The target is a bacterial protein annotated as phosphoribosylglycinamide formyltransferase.

Target sequence: MDPLEPLRAICLALPEVEERLSHGEPAWFVRGRRTFVMYADHHHDDRVACWCAAPPGAQGEMVAAEPDRFFRPPYVGHRGWLGVYLDVPVDWAEVRAVVREAYRTVAPKSLVARLEG

Starting binder sequence: SDAQLYLFIVAMLFRILARKYARSPEARRRLERVIDEFEELGSKITDEAEARELAERYFKKLERVLEENR

All structures and effects on binding reported here come from computation, and none has been measured.

Trial 1 makes M12R+E32P, in the binder's first and second helices. The parent, meaning the best design so far, is here the starting binder, which has no reliable placement on the target and so no assignable contacts. The pair is predicted to be harmful. The variant's placement is also uncertain, and the two effects cannot be separated.

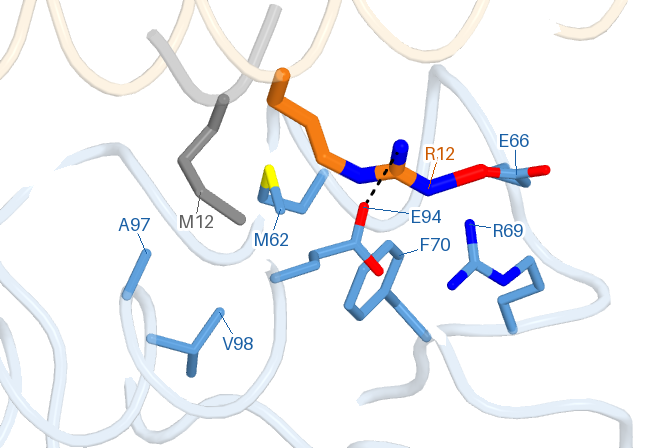
M12R is shown near target M62, E94 and V98, with the old side chain gray, the new one orange and target residues blue. Only one of the repeated predictions is pictured each time, with dashes for its possible hydrogen bonds; the text goes by what most predictions agree on, which may be fewer bonds.

Trial 2 makes F8L in the first helix, exchanging an aromatic ring with no established contacts for a smaller aliphatic group. The variant ranks worse. It has no dependable binding position either, so contacts cannot explain the result.

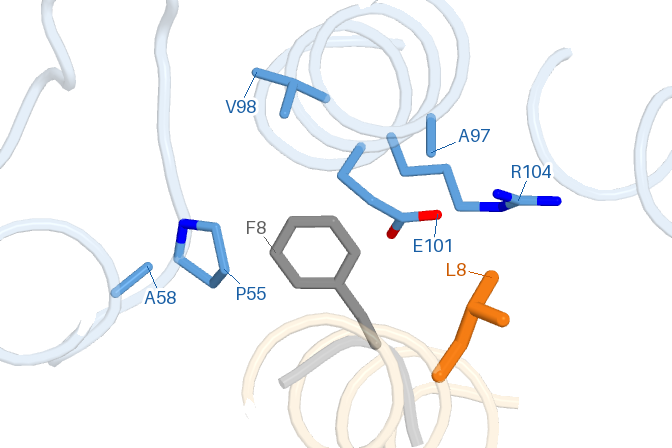
F8L is shown with target P55, A58, V98 and E101.

Trial 3 makes R15G, removing a first-helix side chain whose partners are unknown. Predicted affinity falls, and the complex remains ill defined. Glycine tends to destabilize helices, which may contribute.

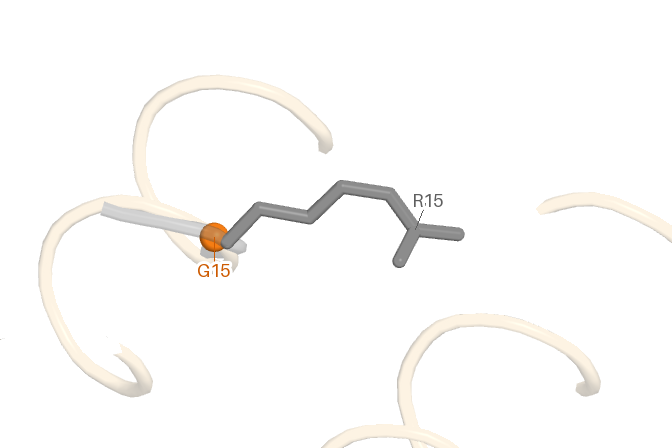
R15G is shown with the old binder laid onto the new pose and no target residue close enough to draw.

Trial 4 makes R19K+K20M at adjacent basic residues of the first helix, neither with assignable contacts. The combination is predicted to be deleterious. It removes a positive charge, but with the binder still unsettled on the target, the cause is unclear.

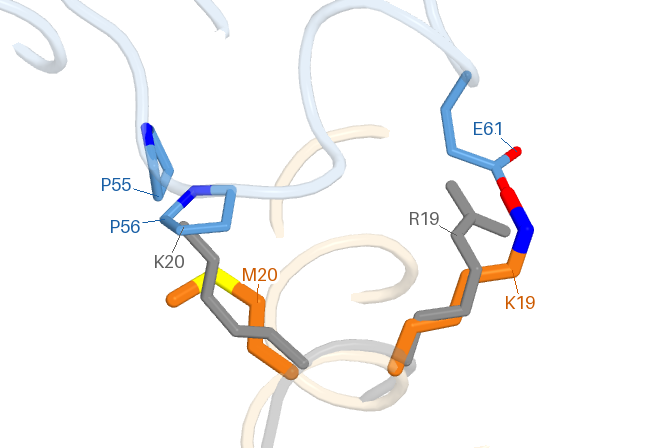
R19K+K20M is shown near target P55, P56 and E61, with the old binder laid onto the new pose.

Trial 5 makes R28Y in the second helix, where the arginine has no known partner. The replacement is expected to reduce affinity. No trustworthy interface emerges to explain this, and the starting binder remains the parent.

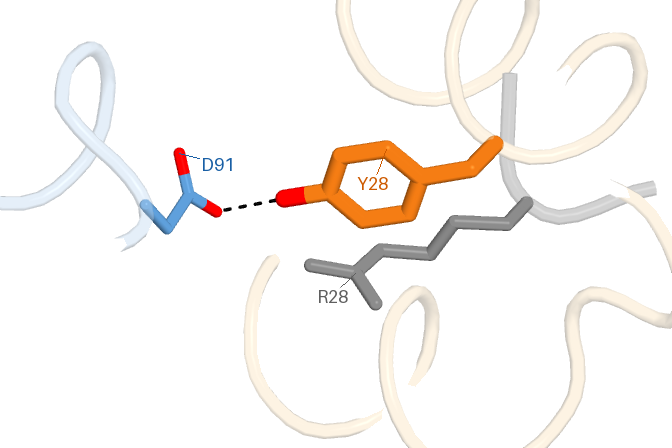
R28Y is shown with target D91.

Trial 6 makes Q4R near the start of the first helix, where the glutamine's contacts are likewise undefined. Predicted affinity rises sharply, and the binder now has a well-defined position. R4 forms a salt bridge with target E116 and lies against target R104, despite their like charges. A long, positive side chain probably helps anchor this end of the helix by reaching an acidic partner. Q4R is carried forward.

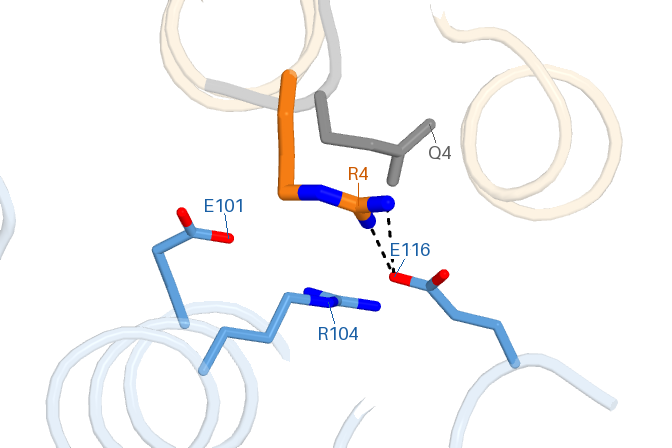
Q4R is shown with target E101, R104 and E116.

Trial 7 makes R28N at a second-helix arginine that, in the new parent, forms a salt bridge with D91 in a target loop. The variant ranks worse and is dropped. N28 keeps no persistent contact with the target, suggesting that a short, neutral amide cannot stand in for a positive charge near D91.

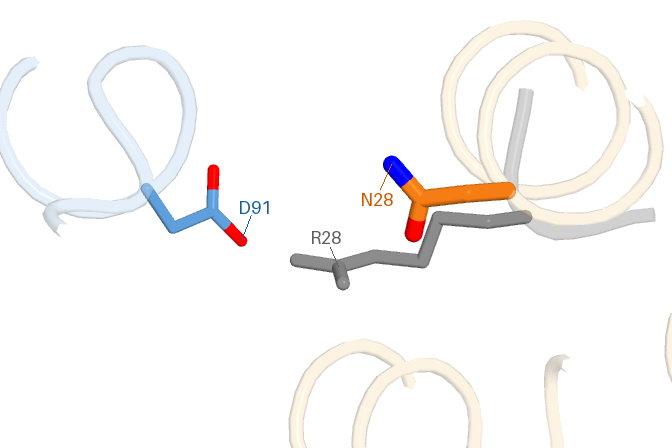
R28N is shown with target D91.

Trial 8 makes I9V+A18K in the first helix. I9 rests against target A58, while A18 has no lasting contact. The pair is predicted to be helpful and is kept. V9 meets target E61, and K18 forms a salt bridge with target D91 as binder R28 loses its own. Elsewhere, binder R4 gains a hydrogen bond to target T105, and binder F8 and E32 reach target A58 and A93, respectively. Lysine suits the acidic loop, but neither replacement can be credited alone.

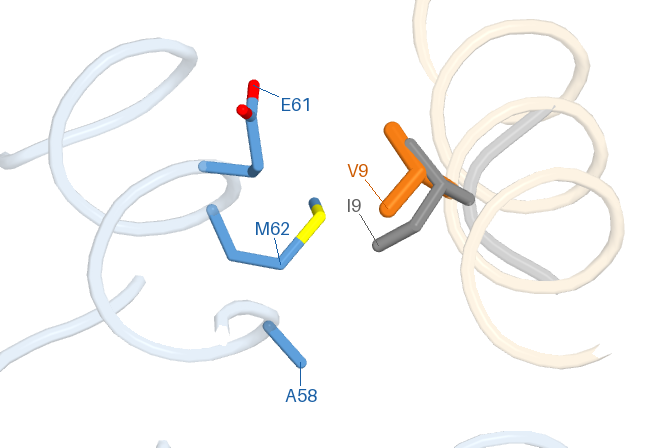
I9V is shown with target A58, E61 and M62.

Trial 9 makes L5V+K20R, also in the first helix. L5 lies against target G57 and A58, and K20 has no consistent partner. The changes are expected to enhance affinity, and both enter the parent. V5 touches target P55 instead, R20 still lacks a steady contact, and the hydrogen bond from binder R4 to target T105 disappears. A smaller residue at position 5 may fit better beside the target's loop, though the contacts offer no clear explanation.

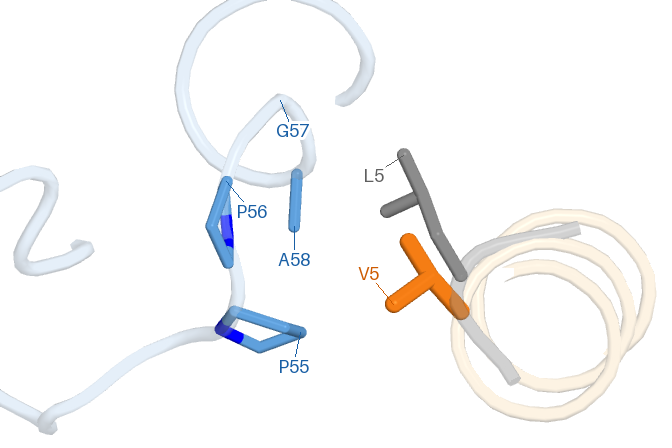
L5V is shown with target P55, P56, G57 and A58.

Trial 10 makes R15T at a first-helix arginine that lies across A93 and E94 of a target helix. Predicted affinity falls steeply, and the parent stands. T15 touches only E94, and binder M12 loses target F70, although binder R20 gains a salt bridge with target E66. Threonine is probably too short to cover this surface, and its branching is poorly suited to a helix.

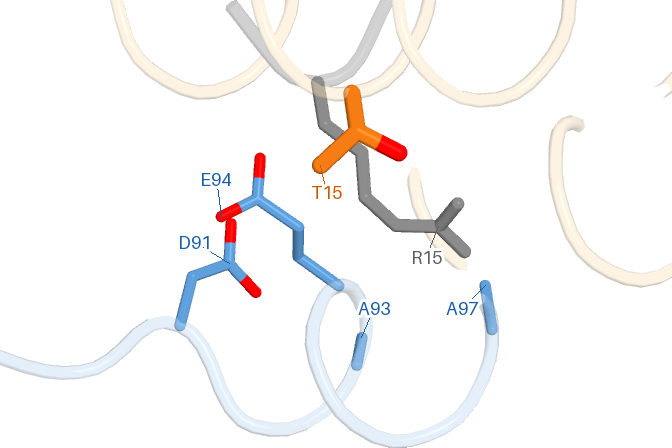
R15T is shown with target D91, A93, E94 and A97.

Trial 11 makes F8H+S43H. F8, in the first helix, nestles among target A58, V98 and E101, while S43, in the second, only grazes target R104 and E116. The pair is predicted to be strongly deleterious, and the binder no longer has a reliable placement. A polar ring may be a poor match for the largely nonpolar site of F8, but added bulk at position 43 could also be responsible.

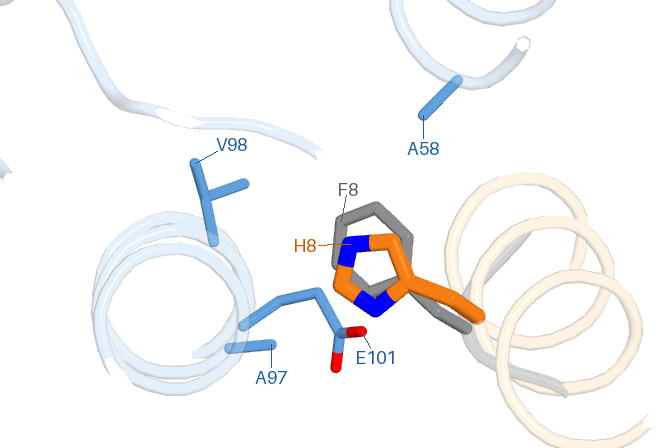
F8H is shown near target A58, V98 and E101, with the variant laid onto the earlier design's pose.

Trial 12 makes R19K. This first-helix arginine forms salt bridges with target E66, D91 and E94 while lying against the like-charged target R69. The variant ranks far worse. K19 keeps the bridges to E66 and E94 and stays near R69, but touches D91 without pairing with it. Charge alone appears insufficient here, perhaps because arginine's broad guanidinium group engages clustered carboxylates better than lysine's amine does.

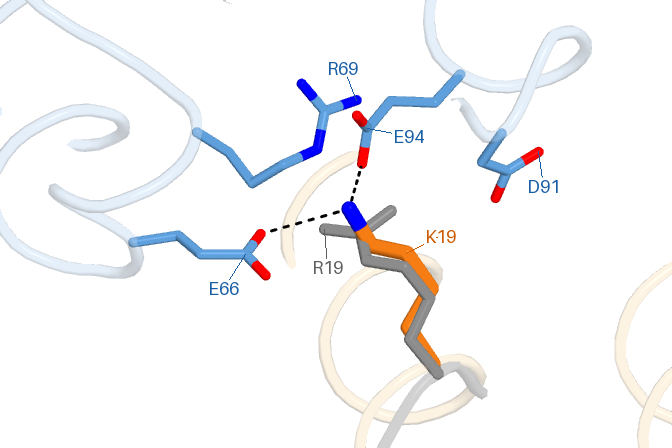
R19K is shown with target E66, R69, D91 and E94.

Trial 13 makes V5G+M12L in the first helix. V5 touches target P55, and M12 sits among target M62, F70, E94 and V98. The combination is predicted to be beneficial and becomes the parent. G5 only brushes P55, and L12 keeps the methionine's partners except F70. Binder F8 now reaches P55, and binder L13 meets M62. Glycine may make room for the F8 ring, while leucine suits the hydrophobic patch, but their contributions are not separable.

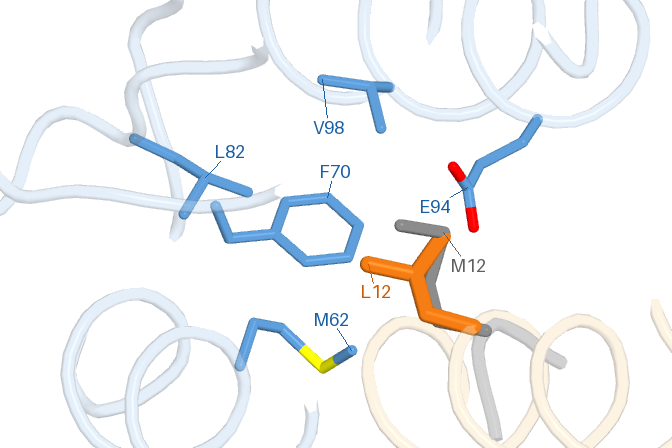
M12L is shown with target M62, F70, L82, E94 and V98.

Trial 14 makes V9I, restoring the original residue where valine contacts target A58 and E61. The replacement is predicted to be neutral, so V9 stays. I9 has the same partners, and binder I16 gains contact with target M62. Either branched side chain seems to fit, which hints that A18K mattered more in trial 8, although the parent has changed since then.

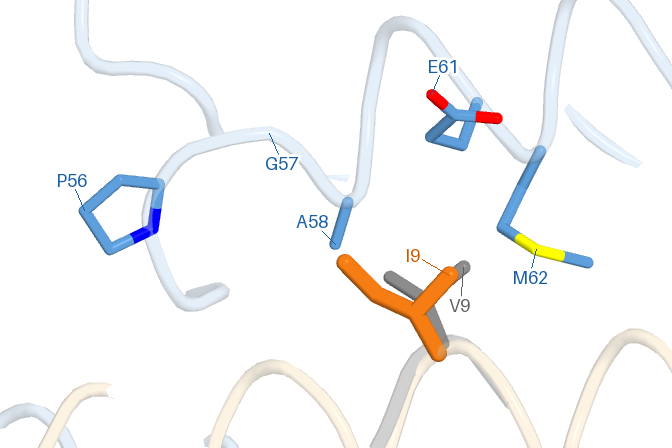
V9I is shown with target A58, E61 and M62.

Trial 15 makes R15F at the arginine covering target A93 and E94. Predicted affinity rises, and F15 is carried forward. The ring contacts the same residues, while binder L12 loses its contact with E94 and binder R19 its salt bridge with target D91. Given the results with glycine and threonine, this position seems to need a large covering side chain more than a charge. The D91 bridge can be lost here, so its loss may not fully explain trial 12.

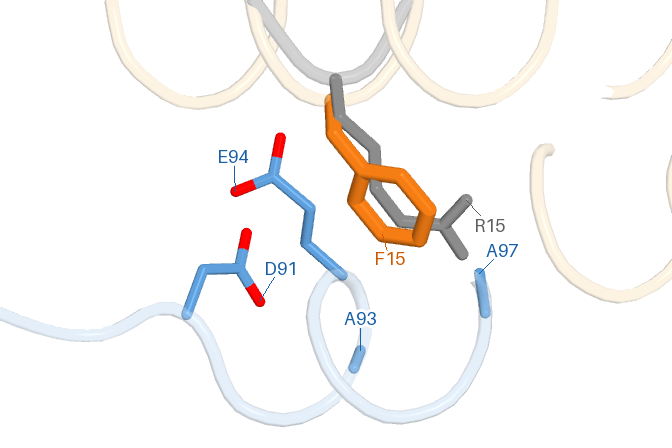
R15F is shown with target D91, A93, E94 and A97.

Trial 16 makes V9Q+R19P. V9 rests on target A58 and E61, and R19 bridges target E66 and E94 beside target R69. The pair is expected to reduce affinity greatly, and no dependable complex is predicted. Proline removes the charge and probably distorts the first helix, but the polar glutamine may share responsibility.

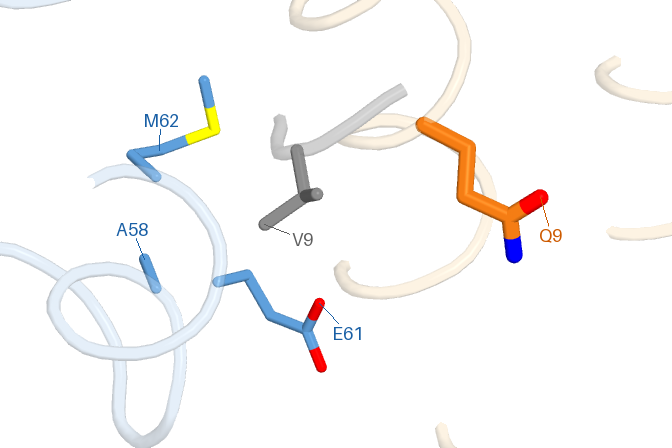
V9Q is shown near target A58, E61 and M62, with the variant laid onto the earlier design's pose.

Trial 17 makes D2S+S43A. D2, in the binder's N-terminal loop, has no regular partner, while S43 touches target E116 and hydrogen-bonds to it. The pair is predicted to be harmless but brings no gain and is not kept. S2 stays free, and A43 touches E116 without the hydrogen bond. Binder F15 reaches target A97, R19 regains its bridge to target D91, and R20 loses its bridge to target E66. The hydrogen bond seems dispensable, unless these shifts offset its loss.

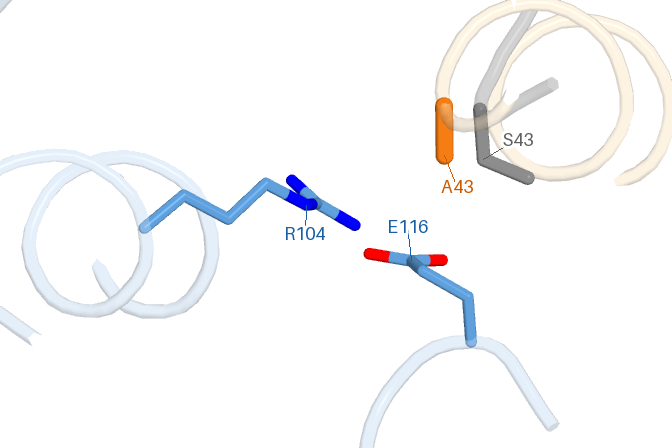
S43A is shown with target R104 and E116.

Trial 18 makes L13K+R64D. L13, in the first helix, lightly touches target M62 and A65, and R64, in the third, makes no sustained contact. Predicted affinity is essentially unchanged, and the parent is retained. K13 forms a salt bridge with target E61, D64 stays out of contact, and binder S43 no longer rests against target E116. An exposed salt bridge may add little once the cost of displacing water is paid.

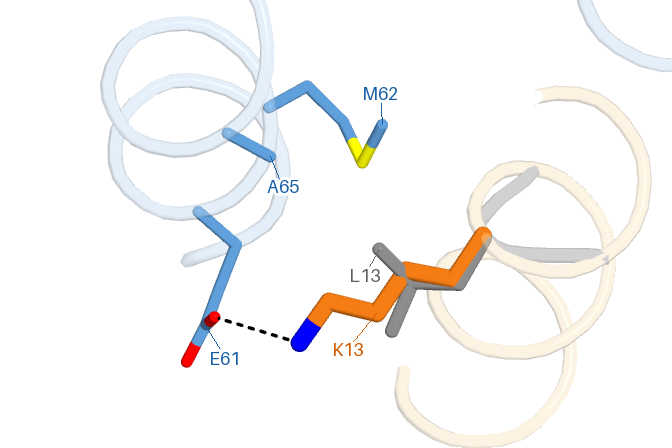
L13K is shown with target E61, M62 and A65.

The best design overall comes from trial 15. It carries Q4R+L5G+I9V+M12L+R15F+A18K+K20R, ranks far better than the starting binder and has a confidently predicted interface.

Final binder sequence: SDARGYLFVVALLFFILKRRYARSPEARRRLERVIDEFEELGSKITDEAEARELAERYFKKLERVLEENR

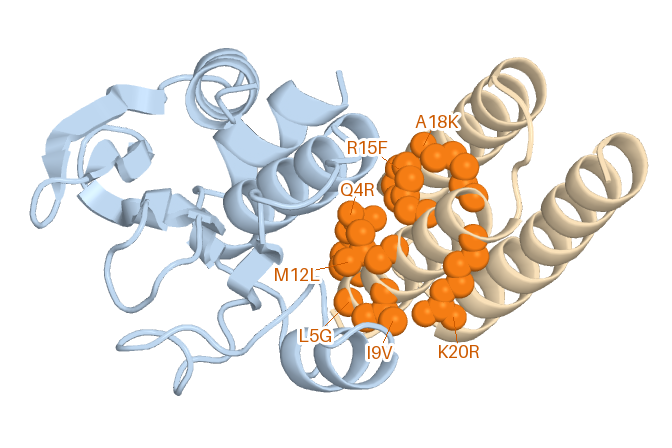
The whole final complex is shown with the target pale blue, the binder pale orange and side chains that differ from the start as orange spheres.

The predictions favor a binder whose first helix presents a nonpolar center with positive charges at both ends. Position 4 favors arginine, which in the final model pairs with target E101 alongside target R104. In the center, F8 covers target P55, A58, V98 and E101, valine or isoleucine at position 9 meets target A58 and E61, and L12 sits on target M62 and V98. Position 15 favors a large side chain over target A93 and E94, with phenylalanine the best tried. Small residues at position 5 accompany gains, though only in paired replacements.

At the other end, position 19 strongly favors arginine over lysine for bridging target E66 and E94. Binder I16 touches E66 and R20 pairs with it, while a basic residue, finally K18, engages target D91. The contact of binder S43 with target E116 appears secondary.

The predictions argue against small residues at position 15, replacing R19, and removing the positive partner of target D91. Less certainly, they disfavor leucine or histidine at position 8 and proline within the first helix. An added salt bridge at the edge of the interface does not necessarily raise predicted affinity.